The surface this binder covered was a patch of beta strands and connecting loops on a DUF2147 domain-containing protein from Caulobacter. It offered exposed hydrophobic side chains, several lysines and arginines, and a strand edge whose backbone was available for hydrogen bonding. Nothing here was measured in an experiment: the structures and the effects on binding were all predicted by computation.

Target sequence: MIAGLALVAGLASSATATSEDVKGLWRTPTDGGSLVRLAPCGDGICGRIVNSPRLRIAPDQKDVHNRDVALRGRALRDLTFMKVRSTGPGTWGDGWVYNPEDGGTYKGVMELKPDGTLRLTGCIVRPFCKTQIWRRAQAD

Starting minibinder, 78 residues: GFQFDLDDLSVEEIHDLIRAFLKRQFSGFFGEDDEDMEFNPSDYKSKEDLKRMFSASPDFQRLYQAIKDFRKELKAQQ

Predicted complex (target, then binder):
Amino acid sequence: MIAGLALVAGLASSATATSEDVKGLWRTPTDGGSLVRLAPCGDGICGRIVNSPRLRIAPDQKDVHNRDVALRGRALRDLTFMKVRSTGPGTWGDGWVYNPEDGGTYKGVMELKPDGTLRLTGCIVRPFCKTQIWRRAQAD
Amino acid sequence: GFQFDLDDLSVEEIHDLIRAFLKRQFSGFFGEDDEDMEFNPSDYKSKEDLKRMFSASPDFQRLYQAIKDFRKELKAQQ
């Protein structure tokens, strides 16, 4: 009767997942990728840049491609680049994703997949969208 | 009204321009070699298809203008 070392971790399925279930570090699918941190905010998720190819080369990198000249001096490190709202279990949308490479802001949607990865889709207008698969990550 | 002034390009050239534009717009943070783009050239086989798409809403018309601006940038790089 003992071995009550019940390390039965209840895994939230994607069908019931909430913003708390996707909190933490995620890696994007580039060369080494960007490291981003997701956290609940308001009725959804905010994302911040933790690391990226540009930050690995130049840790002081600023948001130099921003279309607003007044914002070009802001740091890329810890920049809030994404905010999406919960639209159902395991899904988020009705929000935005900022891309520092082109200074553009896109309509963003996100889905937690059954295999534990996140599907992020950024759109100008459908079907002009690109989808990435983000995977849970550890700090660099 | 909407003015479509890429008639000097073939359909294939317009497809290539759109793909190059999208690659630039999604580069870096979203990855450069990702095959997950939804845009499929085979869905837009004629200039009439493209004109219909780009005139369909203000969002599409803004996209069209951004693509034209991108084309001008490419020409200026010579």

In the starting model, the binder's three helices gathered around the target's F128, while the long loop after helix 1 ran along the target strand from C129 to Q132. Each trial altered the best design so far, called the parent, and was compared with it. Substitutions always refer to the binder.

Trial 1 combined G28->H and F60->W. The loop residue G28 had only grazed the target's T30 and E101, while F60, in helix 3, rested against target V125 and F128. Predicted affinity decreased, and the parent was kept. The variant could not be placed reliably on the target. Either larger side chain might have caused crowding, but their effects could not be separated.

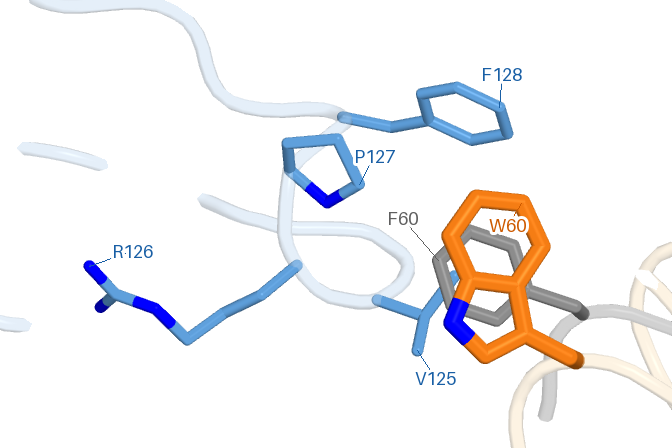
F60->W, with the old side chain in gray, the new one in orange, and target V125, R126, P127 and F128 in blue. Only one of the repeated predictions is pictured each time, with dashes for its possible hydrogen bonds; only those that persist from model to model count as bonds in the text.

Trial 2 paired Y44->E, at a loop position lightly touching target P127, with L63->W, where helix 3 met target I124 and F128. The result was a large predicted loss, with no dependable binding pose. Tryptophan may have been too bulky for the leucine's space, or removing the tyrosine may have unsettled the binder itself.

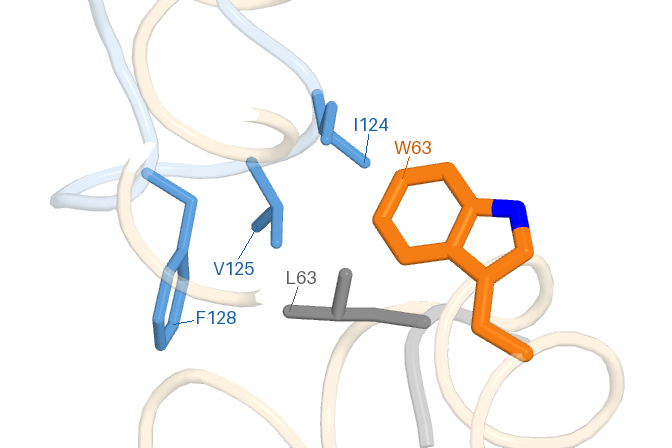
L63->W laid onto the earlier design's pose, beside target I124, V125 and F128.

Trial 3 made F29->I in the long loop, where the phenylalanine lay against target F81 and N99 and its backbone hydrogen-bonded to Q132. The substitution was predicted to be neutral and was not kept. Isoleucine preserved those contacts, suggesting that they did not require an aromatic ring.

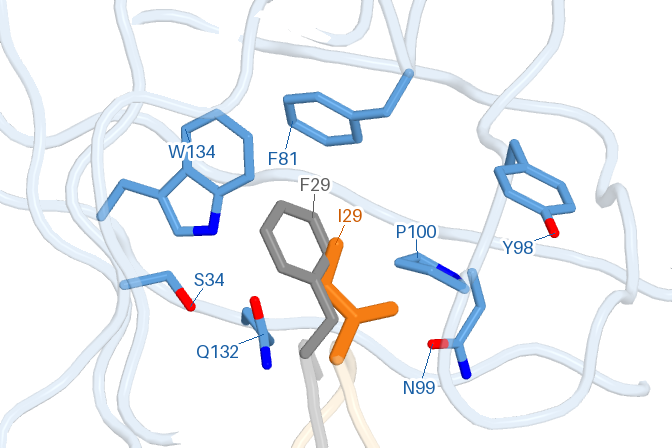
F29->I among target residues including F81, N99 and Q132.

Trial 4 introduced F26->S in helix 1. This phenylalanine sat among the target's Y106, G122, F128, C129 and K130. The modelled interface deteriorated, and no reliable pose emerged. A small, polar serine probably could not fill the space that the ring had occupied between the target's aromatic side chains.

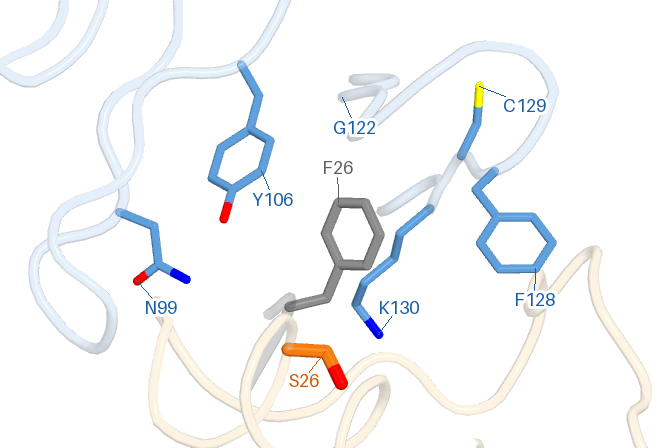
F26->S with nearby target residues, including Y106, G122, F128 and K130.

Trial 5 tested F29->L, again replacing the ring that touched target F81 and N99. Predicted affinity was essentially unchanged, so the parent stayed. Leucine lost the F81 contact but kept N99 and the backbone bond to Q132, and the binder's F30 gained packing against target K130. Contact with F81 therefore seemed dispensable.

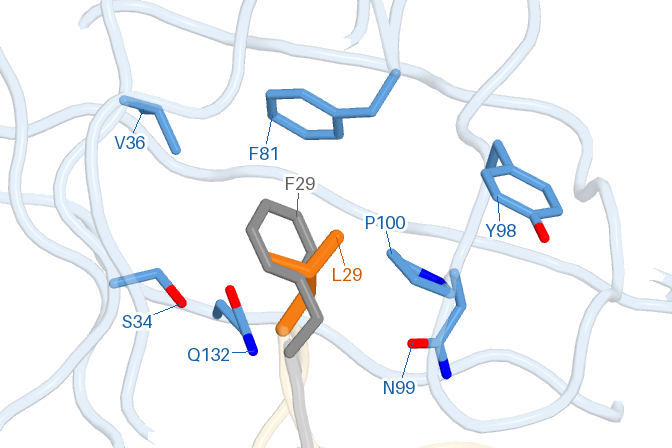
F29->L near target F81, Y98, N99 and Q132.

Trial 6 changed two residues at the fringe of the interface: F21->M in helix 1 and Y44->D in the loop. The originals had only brushed target I124 and P127, respectively. The variant was far inferior by the score and had no trustworthy pose. Such faint contacts did not explain the loss. The rings may have supported the binder's own fold; trial 2 had also put an acid at position 44, though neither trial isolated it.

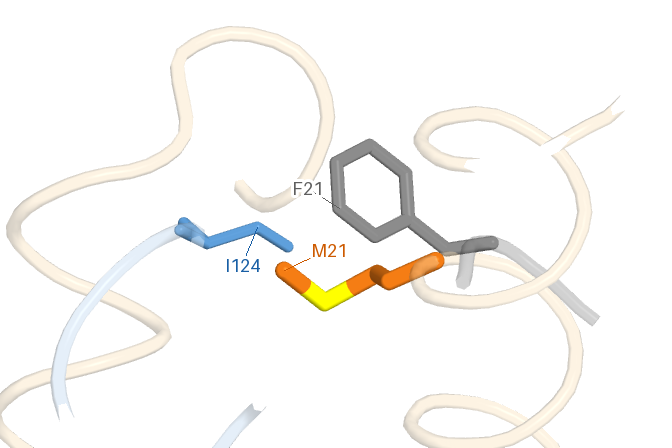
F21->M beside the target's I124.

Trial 7 made F26->P, replacing the helix 1 ring that lay against target Y106, G122 and F128 through K130. It was predicted to be strongly deleterious, and the binder's placement became uncertain. Proline removes the aromatic surface and also lacks the backbone NH used in helical hydrogen bonds, which may be why it cost more than serine.

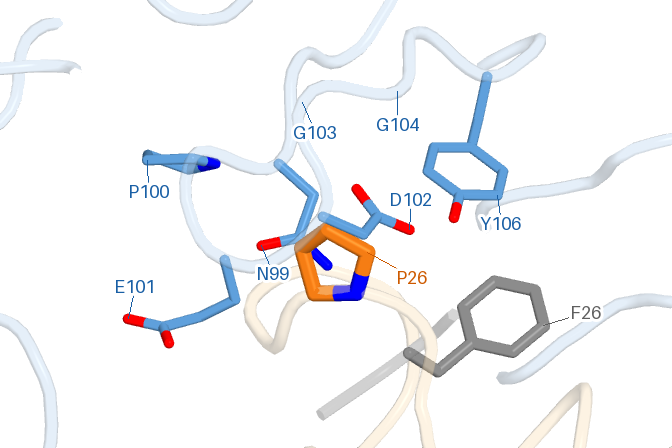
F26->P laid onto the earlier design's pose, with target N99 through G104 and Y106.

Trial 8 put a charge into helix 3 with F60->K, where the ring had contacted target V125 and F128. Predicted affinity increased, and this variant became the parent. Lysine still lay along V125 and added a hydrogen bond to the backbone of target R126. Elsewhere, binder F30 and D33 gained contacts with target K130 and binder E38 packed against R126, while binder I18 lost touch with F128. The site probably suited a flexible chain with a hydrocarbon stem and a polar tip.

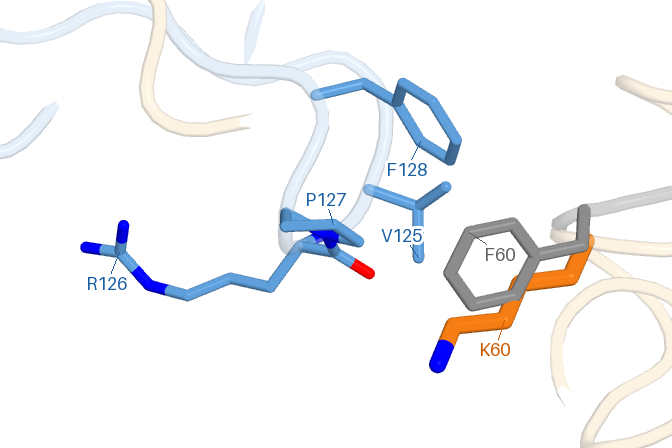
F60->K next to target V125, R126, P127 and F128.

Trial 9 tried E38->L in the long loop. The glutamate formed a salt bridge with target R126, packed against R126, P127 and C129, and paired backbone to backbone with C129. The outcome was a predicted loss. Leucine retained only the C129 interactions, and the salt bridge from binder D59 to target K107 also disappeared. Backbone pairing was apparently not enough without an acid facing the arginine.

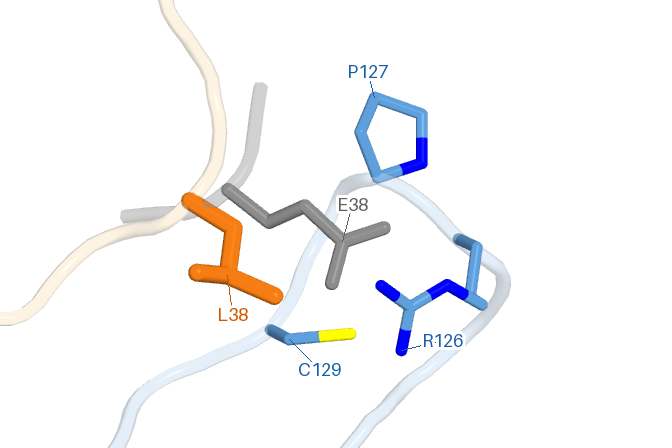
E38->L opposite target R126, P127 and C129.

Trial 10 combined E32->D, at a loop residue just within reach of target K130, with M53->I, where helix 2 pressed on target F128. The modelled interface neither improved nor deteriorated appreciably, and neither substitution was kept. Aspartate remained peripheral, while isoleucine touched target P127 instead of F128. Binder G31 lost its backbone bond to K130 and binder F30 its contact with target Y106, with little apparent net cost.

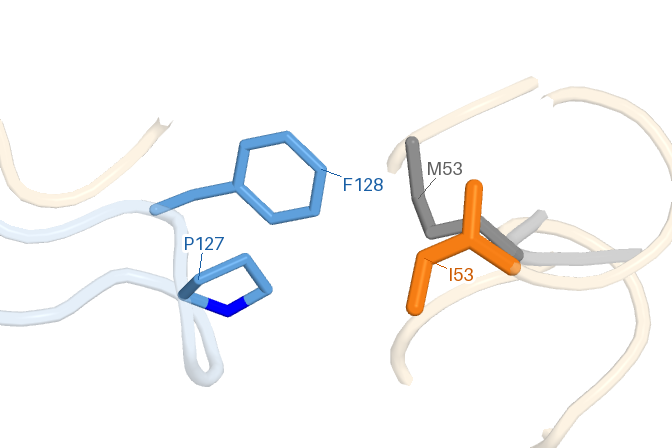
M53->I beside target P127 and F128.

Trial 11 placed two positive charges in helix 1, L22->K and F26->R. Both original residues touched target F128, and F26 also reached Y106, I124, C129 and K130. Predicted affinity decreased sharply, leaving no convincing pose. Burying charges in a hydrophobic patch next to a target lysine was probably costly, although the share of each substitution was unknown.

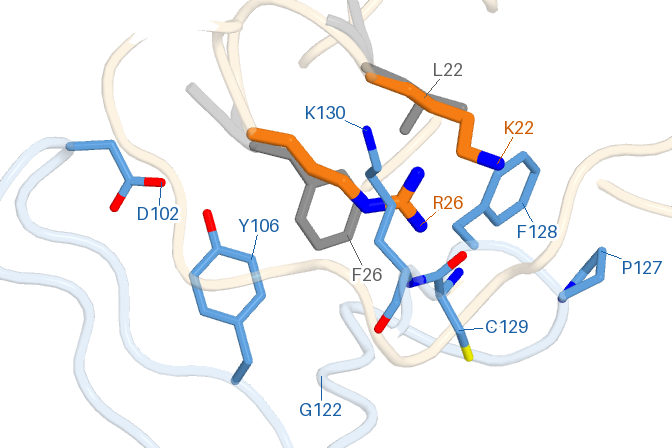
F26->R and L22->K laid onto the earlier design's pose, near target Y106, F128 and K130.

Trial 12 tested the opposite charge, F26->E, at the same site among target Y106, I124, F128, C129 and K130. The modelled interface deteriorated severely, and the binder could not be positioned with confidence. Any attraction to K130 evidently failed to repay the lost ring and the cost of stripping water from a carboxylate.

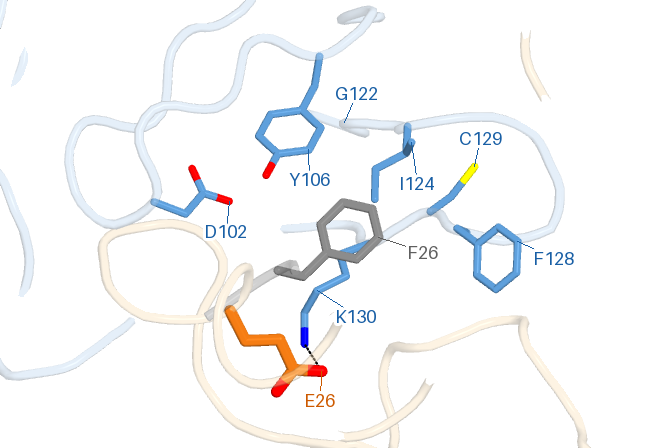
F26->E surrounded by target residues including Y106, I124, F128 and K130.

Trial 13 made two loop substitutions, F30->G and M37->Y. In the parent, F30 touched target Y106, L120, G122, K130 and Q132, and M37 lay against K130. The pair was predicted to be beneficial and was carried forward. Glycine hydrogen-bonded to K130 through its backbone, and tyrosine both packed against that lysine and hydrogen-bonded to it. Binder F26 also gained contact with target G122, and binder F29 with K130. Removing one ring may have let its neighbors settle closer, but the tyrosine could equally have supplied the gain.

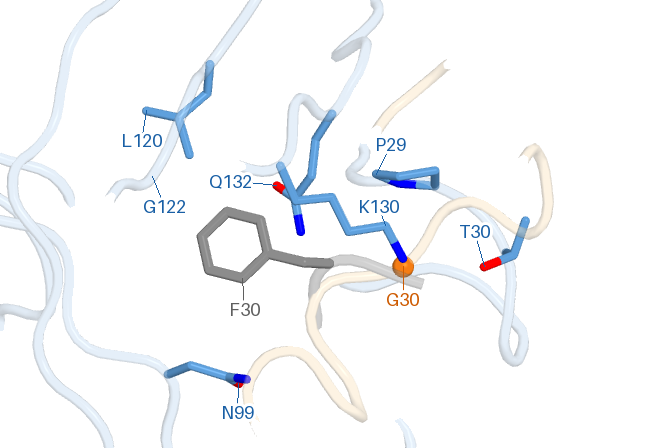
F30->G with target residues including L120, G122, K130 and Q132.

Trial 14 removed a loop charge with D36->N. The aspartate rested against target K130 and shared a backbone hydrogen bond with T131. The variant was level with the parent by the score and was not adopted. Asparagine kept both interactions, although binder Y37 lost its hydrogen bond to K130. Neither that bond nor the charge at position 36 appeared essential.

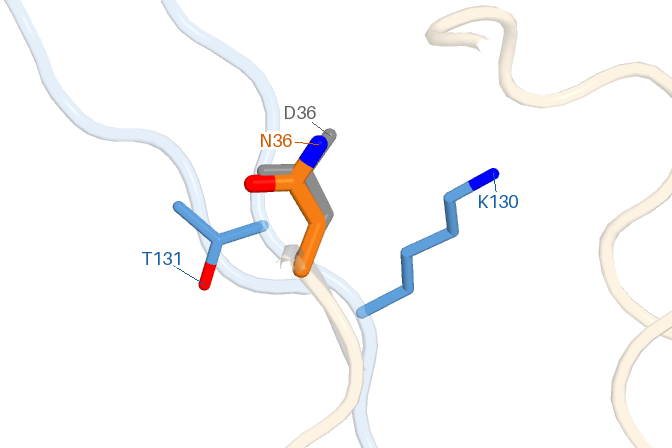
D36->N alongside target K130 and T131.

Trial 15 joined D36->L with E38->Q. These acids paired through their backbones with target T131 and C129, respectively, and E38 also made the salt bridge to R126. Predicted affinity decreased. Both backbone bonds survived, but glutamine lost contact with R126, and the bridge between binder D59 and target K107 again vanished. Together with trial 9, this pointed to the missing charge at position 38, though leucine at 36 may have contributed.

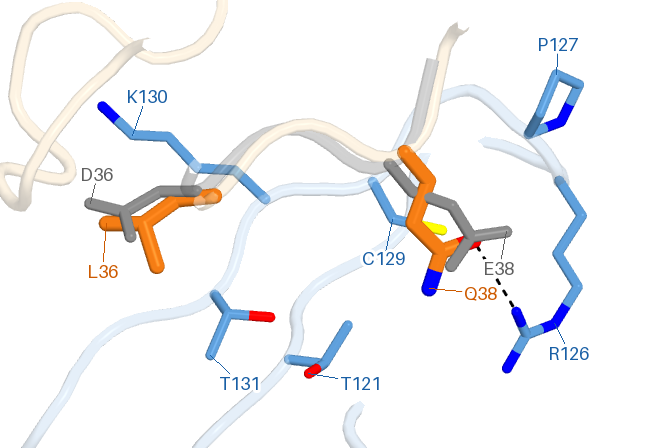
E38->Q and D36->L along target R126, P127, C129, K130 and T131.

Trial 16 combined F26->S with G28->R. F26 was nestled among target Y106, G122, I124 and F128 through K130, whereas G28 only skimmed target N99 and E101. A large predicted loss followed, with no well-defined pose. Serine alone had been unfavorable in an earlier parent, so the missing ring was a likely cause, and the arginine's part remained unclear.

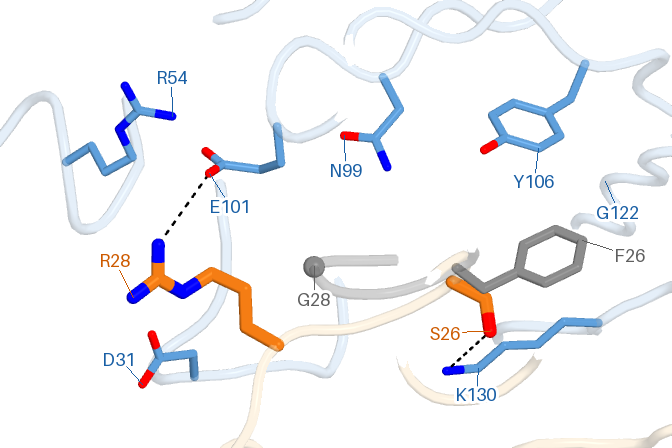
F26->S and G28->R near target N99, E101, Y106, G122 and K130.

Trial 17 brought together F29->W in the loop and M53->L in helix 2. By now F29 contacted target N99, L120, G122, K130 and Q132, and M53 leaned on target F128. The modelled interface improved, and both substitutions entered the parent. Tryptophan kept the phenylalanine's contacts and extended to target V97 and Y106. Leucine held F128 and added P127, while binder I18 lost its F128 contact. The broader indole plausibly covered the strand surface more fully, but neither substitution was tested alone.

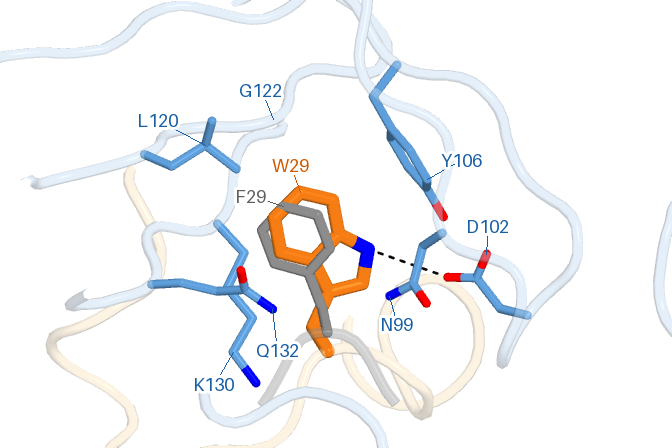
F29->W against target residues including N99, Y106, L120 and Q132.

Trial 18 made W29->F and G30->L. The tryptophan spanned the target surface from V97 and Y106 across to K130 and Q132, and the glycine backbone bonded to K130. The pair was predicted to be strongly deleterious. Phenylalanine kept only V97, N99 and the backbone bond to Q132, leucine lay against Q132, and binder Y37 lost its hydrogen bond to K130. Phenylalanine had reached L120, G122 and K130 when its neighbor was glycine, so the leucine may have pushed the loop out of position.

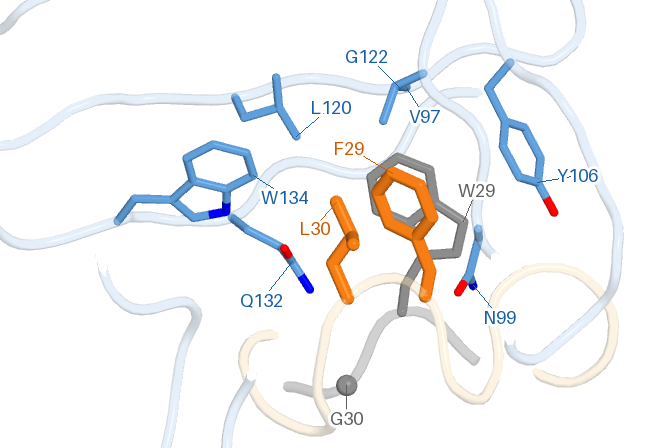
W29->F and G30->L with target residues including V97, N99, Y106 and Q132.

Trial 19 shortened a helix 3 side chain with L63->V, where leucine touched target I124 and F128. Predicted affinity stayed about the same, and the parent was retained. Valine kept F128 but no longer reached I124, and binder F39 lost its packing on F128. The position seemed able to tolerate a somewhat smaller hydrophobic residue.

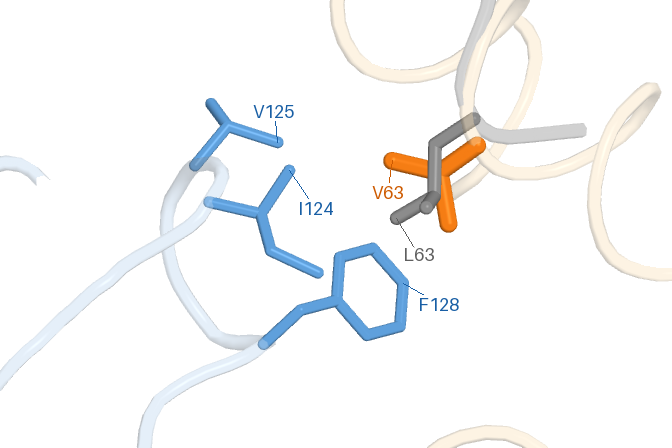
L63->V beside target I124, V125 and F128.

The best design overall came from trial 17 and was far superior to the start by the score, with a confidently modelled interface. It carried F29->W, F30->G, M37->Y, M53->L and F60->K.

Final sequence: GFQFDLDDLSVEEIHDLIRAFLKRQFSGWGGEDDEDYEFNPSDYKSKEDLKRLFSASPDKQRLYQAIKDFRKELKAQQ

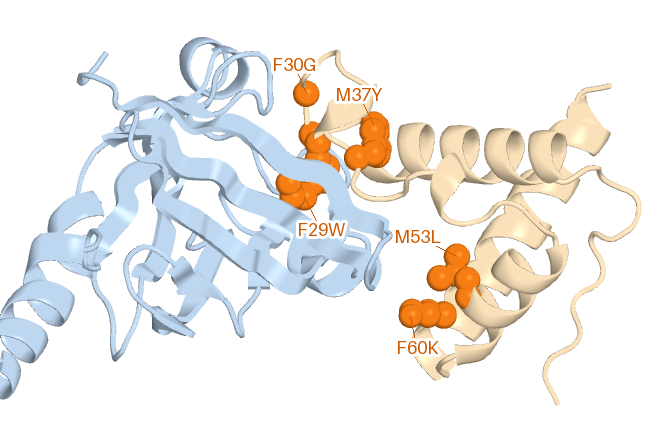
The whole final complex, with the target in pale blue, the binder in pale orange, and side chains that differ from the start as orange spheres.

For this target, the predictions favored a hydrophobic enclosure around its F128, built from binder L22, F26, F39, L53, F54 and L63. Phenylalanine at 26 was the clearest requirement, since every variant with serine, proline or a charge there fared worse. Positions 53 and 63 accepted modest changes among nonpolar side chains, and at the rim, lysine was preferred to phenylalanine at 60, beside target V125.

In the binder's long loop, the favored arrangement was a broad aromatic at 29 followed by glycine at 30, with tyrosine at 37 against target K130, although each arrived alongside another substitution. The backbones of binder residues 36, 38 and 39 paired with target T131, C129 and P127. Position 36 could do without its charge, whereas 38 did best as a glutamate facing target R126, and the best design also kept binder D59 bridged to target K107. The predictions argued against replacing F26 or neutralizing E38. On the weaker evidence of paired substitutions, they also cautioned against leucine at 30, large residues at 28, tryptophan at 60 or 63, and an acid in place of Y44.